The target was the beta-ketoacyl synthase-like N-terminal domain-containing protein.

Target sequence: MNPLHTLATANWPPGEPPPPLPGFSASDFNPLVAAVADLCLTDHYGEPRPDSPGEPRRTALLLASAGGDRATALAIDTGATRHRMPPLLFFQSNPNAVLGHIAARWGLTGPVVAISPADAAAPGEVPPDAMELATLLLADGDADQVLVISAEQPEQPDQPDQPAEQPDNAGHATAVLVTA

Starting nanobody, numbered sequentially along the chain: EVQLLESGGGLVQPGGSLRLSCAASGRTSSIGAMGWFRQAPGKGREFVATIDWSDGSTYYGDSVKGRFTISRDNSKNTAYLQMNSLRAEDTAVYYCAAELPRPLNSRIPMFLQYWGQGTQVTVSS

Predicted complex (target, then binder):
């Protein structure tokens, strides 16, 4: 095992809707990502941007989501061919916009990146793919810490063993702040 | 590690012009694209323009097409946004972003983004 050192961990309570986030009203996905990031970063840094700036926060943001923001992903699929969009247009679709918001709020100067892991993580966990990528980001020297965020929206699959009357499924999110 | 520094924002009257600059420093040799986003109060970040660093192709958001022009100066690692025919609804903080292709996993293409701190543009009469 090549362990990363955990500096902080946060879980957004399952079934609890996140606070609304201005400009991110299409679904609860981006508000959920921002909310769990705020919890984890508050535990480690205390305040978002204190009036007296401290040491630079060379923290990267890494979002791992298998399902992603389904509303934004559907809009991209219906509006453009999937692999011919310009690089920045691909990222403007959703995950990097909220990561940019988090970075600005907390004064984080590391890179932001979003990935689709091989499998969605269970609540309370982050995918191994994301932890492997965090290790690579730290080794390459682009950041001193990585905030790994795992977030998933609820799907509405009609499965025989799922209760259809469960309206508390606002998604789940976990954030882990790690260093080498 | 790439740092982005925006400049050129300010107060301008409707119909006026501004030119924003975004200078990249650090490990800039792998930049694949640069672009501009903006955020008005109470709104999310809106795509404004992007330029592909390899072939110079440009792309614009619908609300700025025909009025804004993105360009680059390779010798200075700098992107520019020429904003003409400015309107009150163009008032926002404008953020520069740089996108670096980073194939950290050969299975999935990866792009790292670095963001600037933003520069305020205010269009008022």
């Amino acid at each position: 095992m090549n362990p990363l050192h955990t500096l902080a961990t946060a879980n957004w309570p399952p079934g609890e809707p996140p606070p609304p986030l201005p400009g991110f009203s299409a679904s609860d996905f981006n508000p959920l990502v921002a909310a769990v990031a705020d919890l984890c970063l508050t535990d480690h840094y205390g305040e978002p941007r204190p009036d007296s700036p401290g040491e630079p926060r060379r923290t990267a943001l890494l979002l791992a989501s298998a399902g992603g923001d389904r509303a934004t992903a559907l809009a991209i699929d219906t509006g453009a061919t999937r692999h011919r969009m310009p690089p920045l247009l691909f990222f403007q679709s959703n995950p990097n916009a909220v990561l940019g918001h988090i970075a600005a709020r907390w004064g984080l100067t590391g890179p932001v990146v979003a990935i689709s892991p091989a499998d969605a993580a269970a609540p309370g966990e982050v995918p191994p793919d994301a932890m492997e990528l965090a290790t690579l980001l730290l080794a390459d020297g682009d950041a001193d810490q990585v905030l790994v965020i795992s977030a998933e929206q609820p799907e509405q699959p009609d499965q025989p063993d799922q209760p259809a009357e469960q309206p508390d499924n606002a998604g789940h999110a976990t954030a882990v702040l790690v260093t080498a | 590690e790439v740092q982005l520094l925006e400049s050129g924002g300010g107060l301008v009257q409707p119909g006026g012009s501004l030119r924003l600059s975004c200078a990249a420093s650090g490990r800039t040799s792998s930049i694949g694209a640069m672009g501009w986003f903006r955020q008005a109060p109470g709104k999310g970040r809106e795509f404004v323009a992007t330029i592909d660093w390899s072939d110079g192709s440009t792309y614009y958001g619908d609300s700025v097409k025909g009025r804004f022009t993105i360009s680059r100066d390779n010798s200075k690692n700098t992107a520019y946004l020429q904003m003409n025919s400015l309107r009150a609804e163009d008032t926002a903080v404008y953020y520069c972003a740089a996108e670096l292709p980073r194939p950290l996993n050969s299975r999935i293409p990866m792009f790292l983004q670095y963001w600037g701190q933003g520069t305020q543009v205010t269009v008022s009469s």

All structures and binding outcomes described here were predicted by computer rather than measured.

The first mutant combined Y59M in the binder's CDR2 with Y114Q in CDR3. Y59 had rested against target P86, while Y114 had contacted target G110 and P111 and hydrogen-bonded to D142. This mutant was predicted to be a far looser binder than the parent sequence. It could not be placed reliably on the target, and the loss of either aromatic ring may have been responsible.

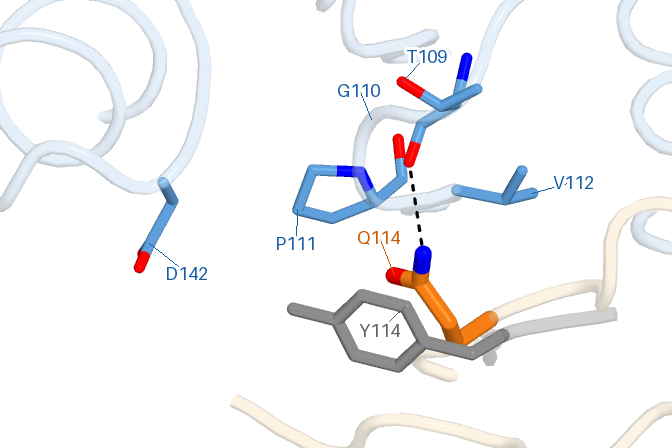
Y114Q near target G110, P111 and D142, with the old side chain in gray, the new one in orange and target residues in blue. Dashes in these pictures mark polar contacts in a single prediction; only those that persist from model to model count as bonds in the text.

In CDR3, E99L replaced a glutamate that lay against target L88 and F91 and hydrogen-bonded to the L88 backbone. Given this substitution, the mutant was expected to surpass the parent sequence in binding, and it became the new parent. The leucine packed against target F90 and F91. A nonpolar side chain probably suited this aromatic patch better than a carboxylate, which is costly to remove from water.

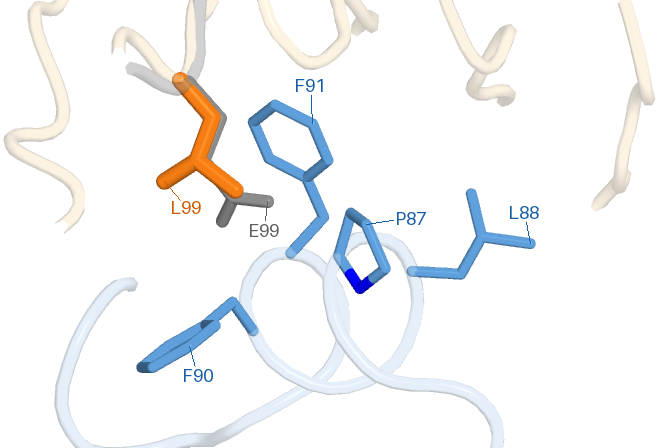
E99L beside target L88, F90 and F91.

M110I and L112F were made together in CDR3, where M110 touched target L133 and L112 sat among target P111, V113 and L137. The resulting binder was predicted to hold the target less avidly than the parent sequence. The pose shifted, with I110 meeting target I115 and F112 reaching L133 but leaving P111. Both remained hydrophobic, so shape was the likelier problem.

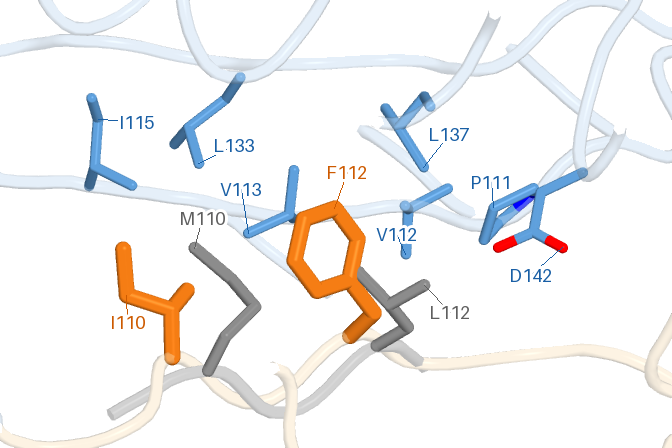
L112F and M110I near target V113, I115, L133 and L137.

The next mutant paired L99Y, at the leucine against target F90 and F91, with L112V, at the leucine against target P111, V113 and L137. Predicted affinity was greatly reduced. The binder adopted a different pose, in which Y99 lay against target N96 and V112 while the new valine only grazed P111. The tyrosine may have been too bulky, the valine too short, or both.

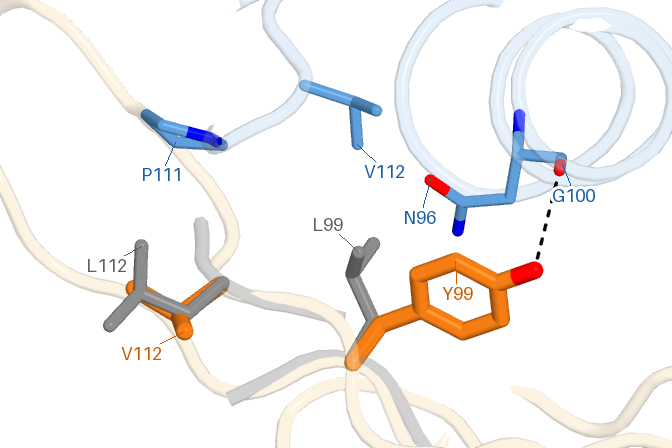
L99Y and L112V near target N96, P111 and V112, with the old binder laid onto the new pose.

R107Y and F111I altered CDR3 residues that only brushed target E132 and V113, respectively. This mutant was modelled as a looser binder than the parent sequence. Y107 found no lasting partner and I111 met target F90, while contacts elsewhere were lost, including that of binder L112 with target V113. The replaced residues may have helped to shape the loop.

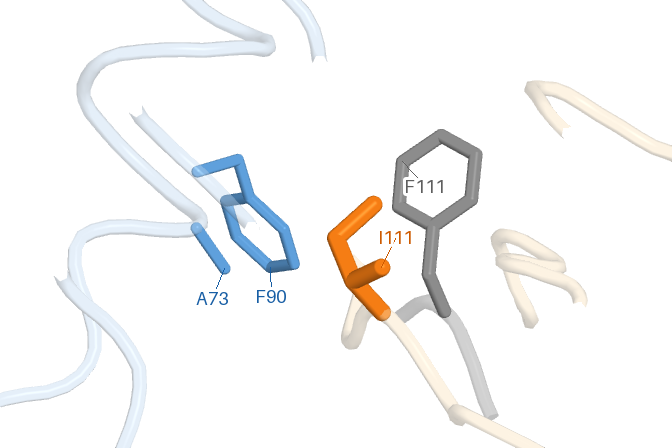
F111I near target A73 and F90.

L99G removed the side chain lying against target F90 and F91, and the accompanying M110V shortened the one touching target L133. Given both, the mutant was expected to fall far short of the parent sequence in binding. The pose shifted, the new residues made only glancing contacts, and binder R27 lost its salt bridges to target D140 and D142. Glycine plausibly left the aromatic patch uncovered and loosened the loop, although its effect was not isolated.

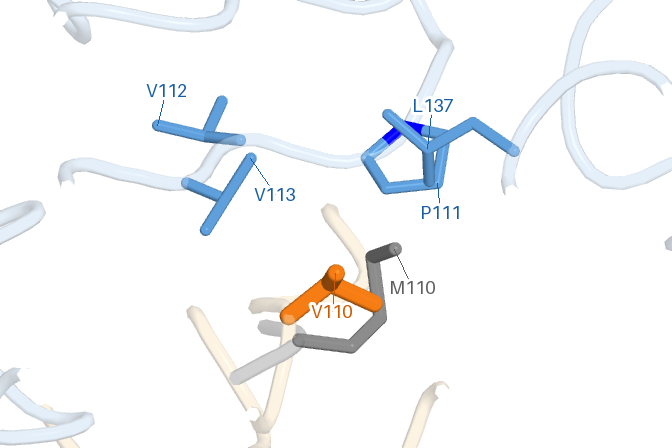
M110V near target V113 and L137, with the old binder laid onto the new pose.

L112I alone exchanged the leucine among target P111, V113 and L137 for its isomer. The mutant was predicted to bind far less avidly than the parent sequence. Isoleucine kept the same partners, but the pose shifted, and binder R27 and R45 lost hydrogen bonds to the backbone at target D140 and G100, respectively. Branching closer to the backbone may have fitted poorly in this version of the loop.

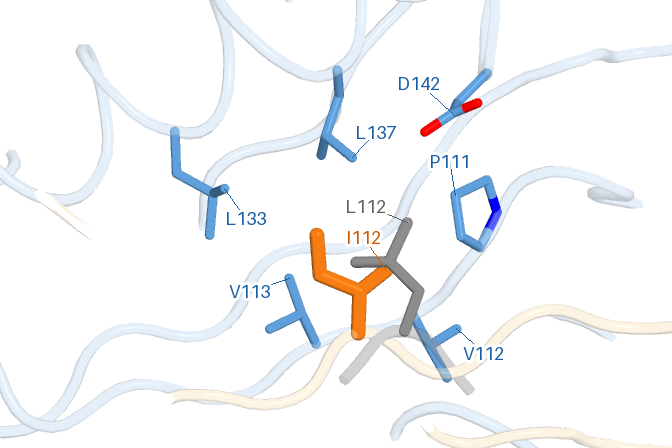
L112I among target P111, V113 and L137.

Y59D replaced the CDR2 tyrosine, now against target L88, while L99E restored glutamate opposite target F90 and F91. Predicted affinity was reduced. D59 made no persistent contact, and E99 retained only F90. Both substitutions put charge beside nonpolar surface, a likely penalty consistent with the earlier gain from E99L.

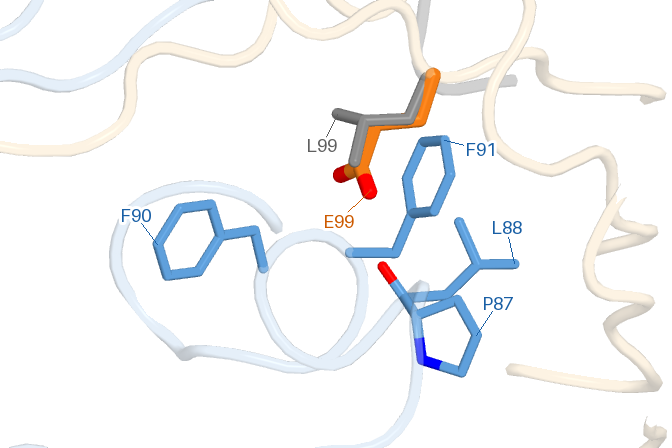
L99E near target L88, F90 and F91.

M110V and L112I were then combined, at the residues touching target L133 and the P111, V113 and L137 cluster, respectively. This mutant was predicted to be a far tighter binder than the parent sequence and took its place. Both positions kept their partners in a shifted pose, and binder R102 gained contact with target L136. The contacts did not explain so large a gain, particularly as R27 and R45 lost the same hydrogen bonds as with L112I alone. Isoleucine at 112 may have needed the smaller neighbour at 110, but M110V was never examined by itself.

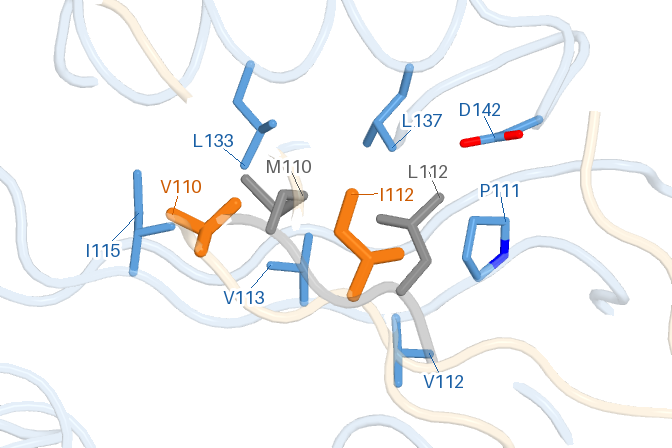
L112I and M110V near target P111, V113, L133 and L137.

Q113I replaced a CDR3 glutamine that touched target F90 and V112, hydrogen-bonded to N96 and paired its backbone with that of V112. Given this substitution, binding was expected to fall well below that of the parent sequence. Isoleucine preserved the backbone pairing and lay against target F90, F91 and N96, but could not supply the side-chain hydrogen bond. Leaving N96 without that polar partner probably contributed, as may the separation of binder I112 from target L137.

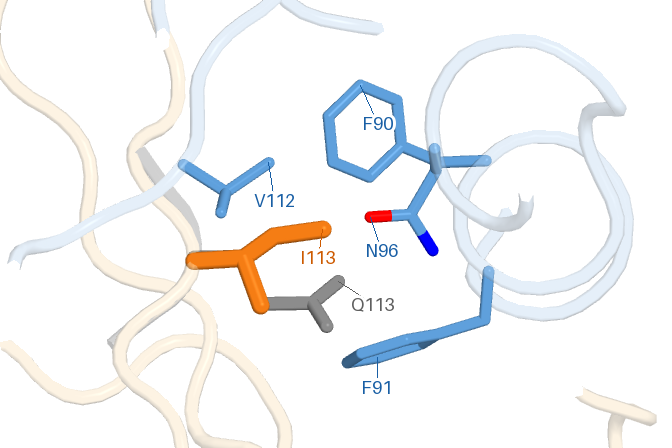
Q113I near target F90, F91, N96 and V112.

F111I was next made alone, at a phenylalanine that now rested on target M85. The mutant was predicted to bind less avidly than the parent sequence. Isoleucine contacted target F90 instead, as it had when paired with R107Y. The aromatic ring apparently offered a reach or loop support that the shorter side chain lacked.

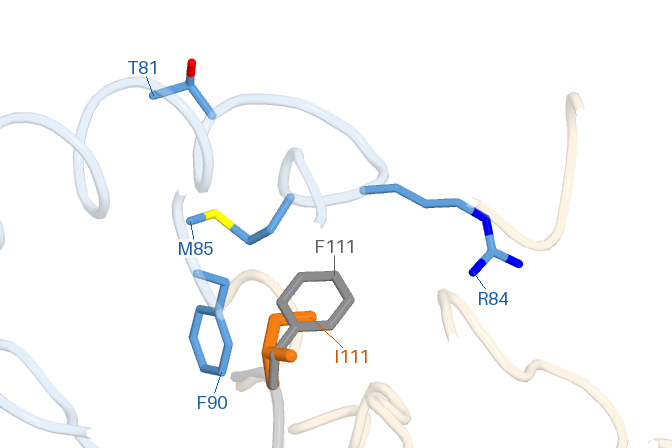
F111I near target M85 and F90.

R102S was combined with Q113I in CDR3. R102 had lain along target L136 and formed a salt bridge with D140, while Q113 had contacted target F90, N96 and V112. Predicted affinity was sharply reduced, and no dependable binding arrangement emerged. Because Q113I alone had already caused a large predicted loss, the serine's share remained uncertain.

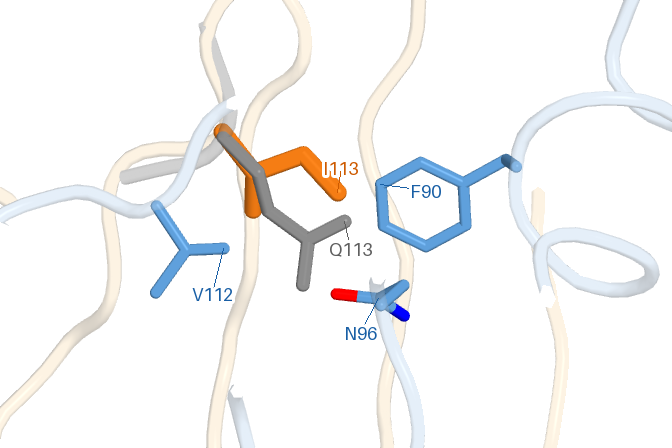
Q113I near target F90, N96 and V112, with the mutant laid onto the earlier design's pose.

R102A truncated the same arginine, the partner of target L136 and D140, without any other substitution. The mutant was modelled as a looser binder than the parent sequence. Alanine made no stable contact, and the salt bridges from binder E1 to target R58 and from binder R27 to target D142 also disappeared. Arginine probably suited this site because its aliphatic stem could cover the leucine while its charged tip met the aspartate.

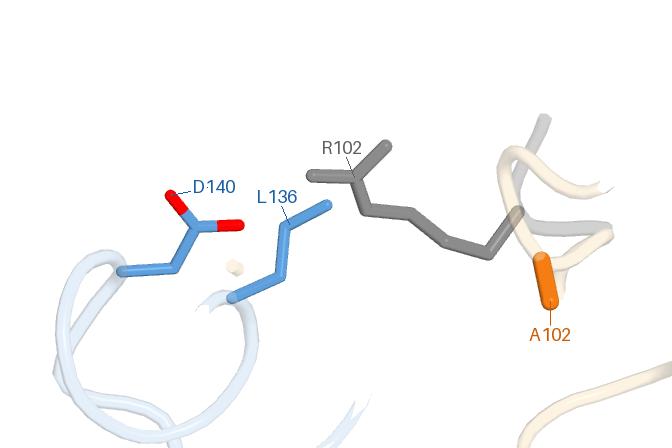
R102A near target L136 and D140.

G35S added a small polar side chain at a CDR1 position with no regular target contact. Given this substitution, the mutant was expected to fall short of the parent sequence in binding. Serine likewise found no partner, but the pose shifted, parting binder E1 from target R58 and binder Q113 from target F90. The effect was presumably indirect, perhaps through crowding within the nanobody.

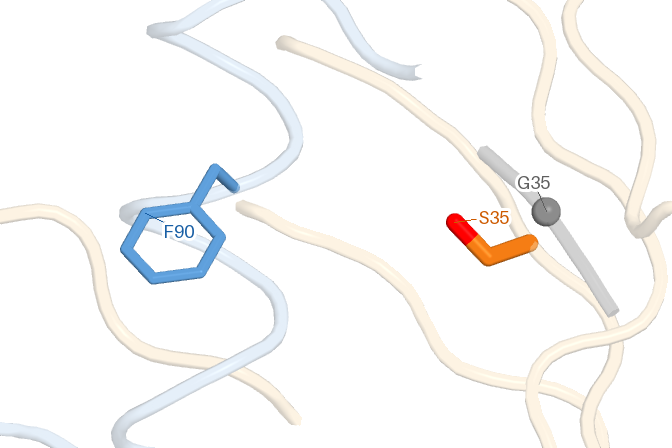
G35S with target F90.

I112N placed an amide where isoleucine had sat among target P111, V113 and L137. The mutant was predicted to bind far less avidly than the parent sequence, and its position on the target could not be established. Asparagine was probably too polar for this hydrophobic cluster.

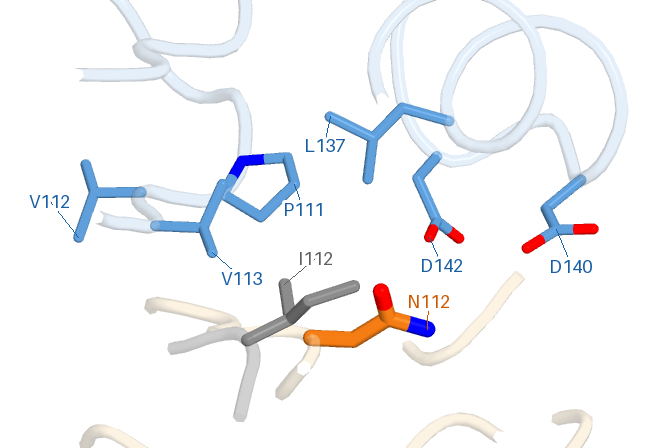
I112N near target P111, V113 and L137, with the mutant laid onto the earlier design's pose.

The best design overall therefore carried E99L, M110V and L112I. It had a confidently modelled interface and was predicted to bind far better than the starting nanobody.

Final sequence: EVQLLESGGGLVQPGGSLRLSCAASGRTSSIGAMGWFRQAPGKGREFVATIDWSDGSTYYGDSVKGRFTISRDNSKNTAYLQMNSLRAEDTAVYYCAALLPRPLNSRIPVFIQYWGQGTQVTVSS

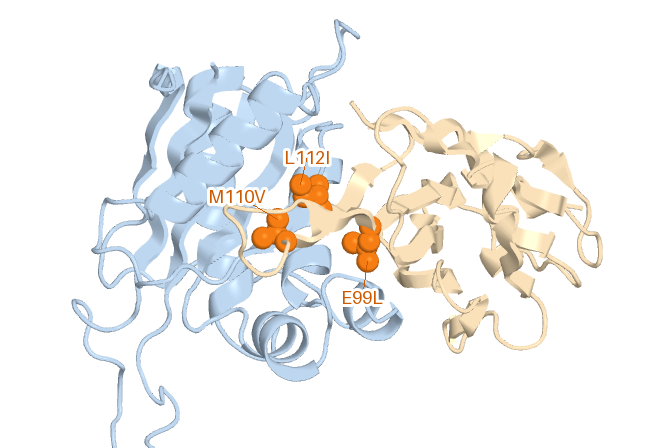
The final complex, with the target in pale blue, the binder in pale orange and side chains differing from the start as orange spheres.

The predictions favored an interface carried mainly by CDR3, with hydrophobic side chains of closely matched shape. These were leucine at binder position 99 against target F90, phenylalanine at 111 against M85, and valine at 110 together with isoleucine at 112 against the surface formed by P111, V113, L133 and L137. They also favored specific polar partners, namely glutamine at 113 for target N96 and arginine at 102 for D140, along with glycine at 35. Binder Y59 against target L88 and Y114 against P111 and D142 appeared worth retaining, although neither was tested alone.

The predictions disfavored charged or polar residues at 99 and 112, a nonpolar replacement for Q113, truncation of R102, and isoleucine at 112 while methionine remained at 110. Aromatic residues at 99 or 112 and glycine at 99 also fared poorly, though each was seen only alongside another substitution.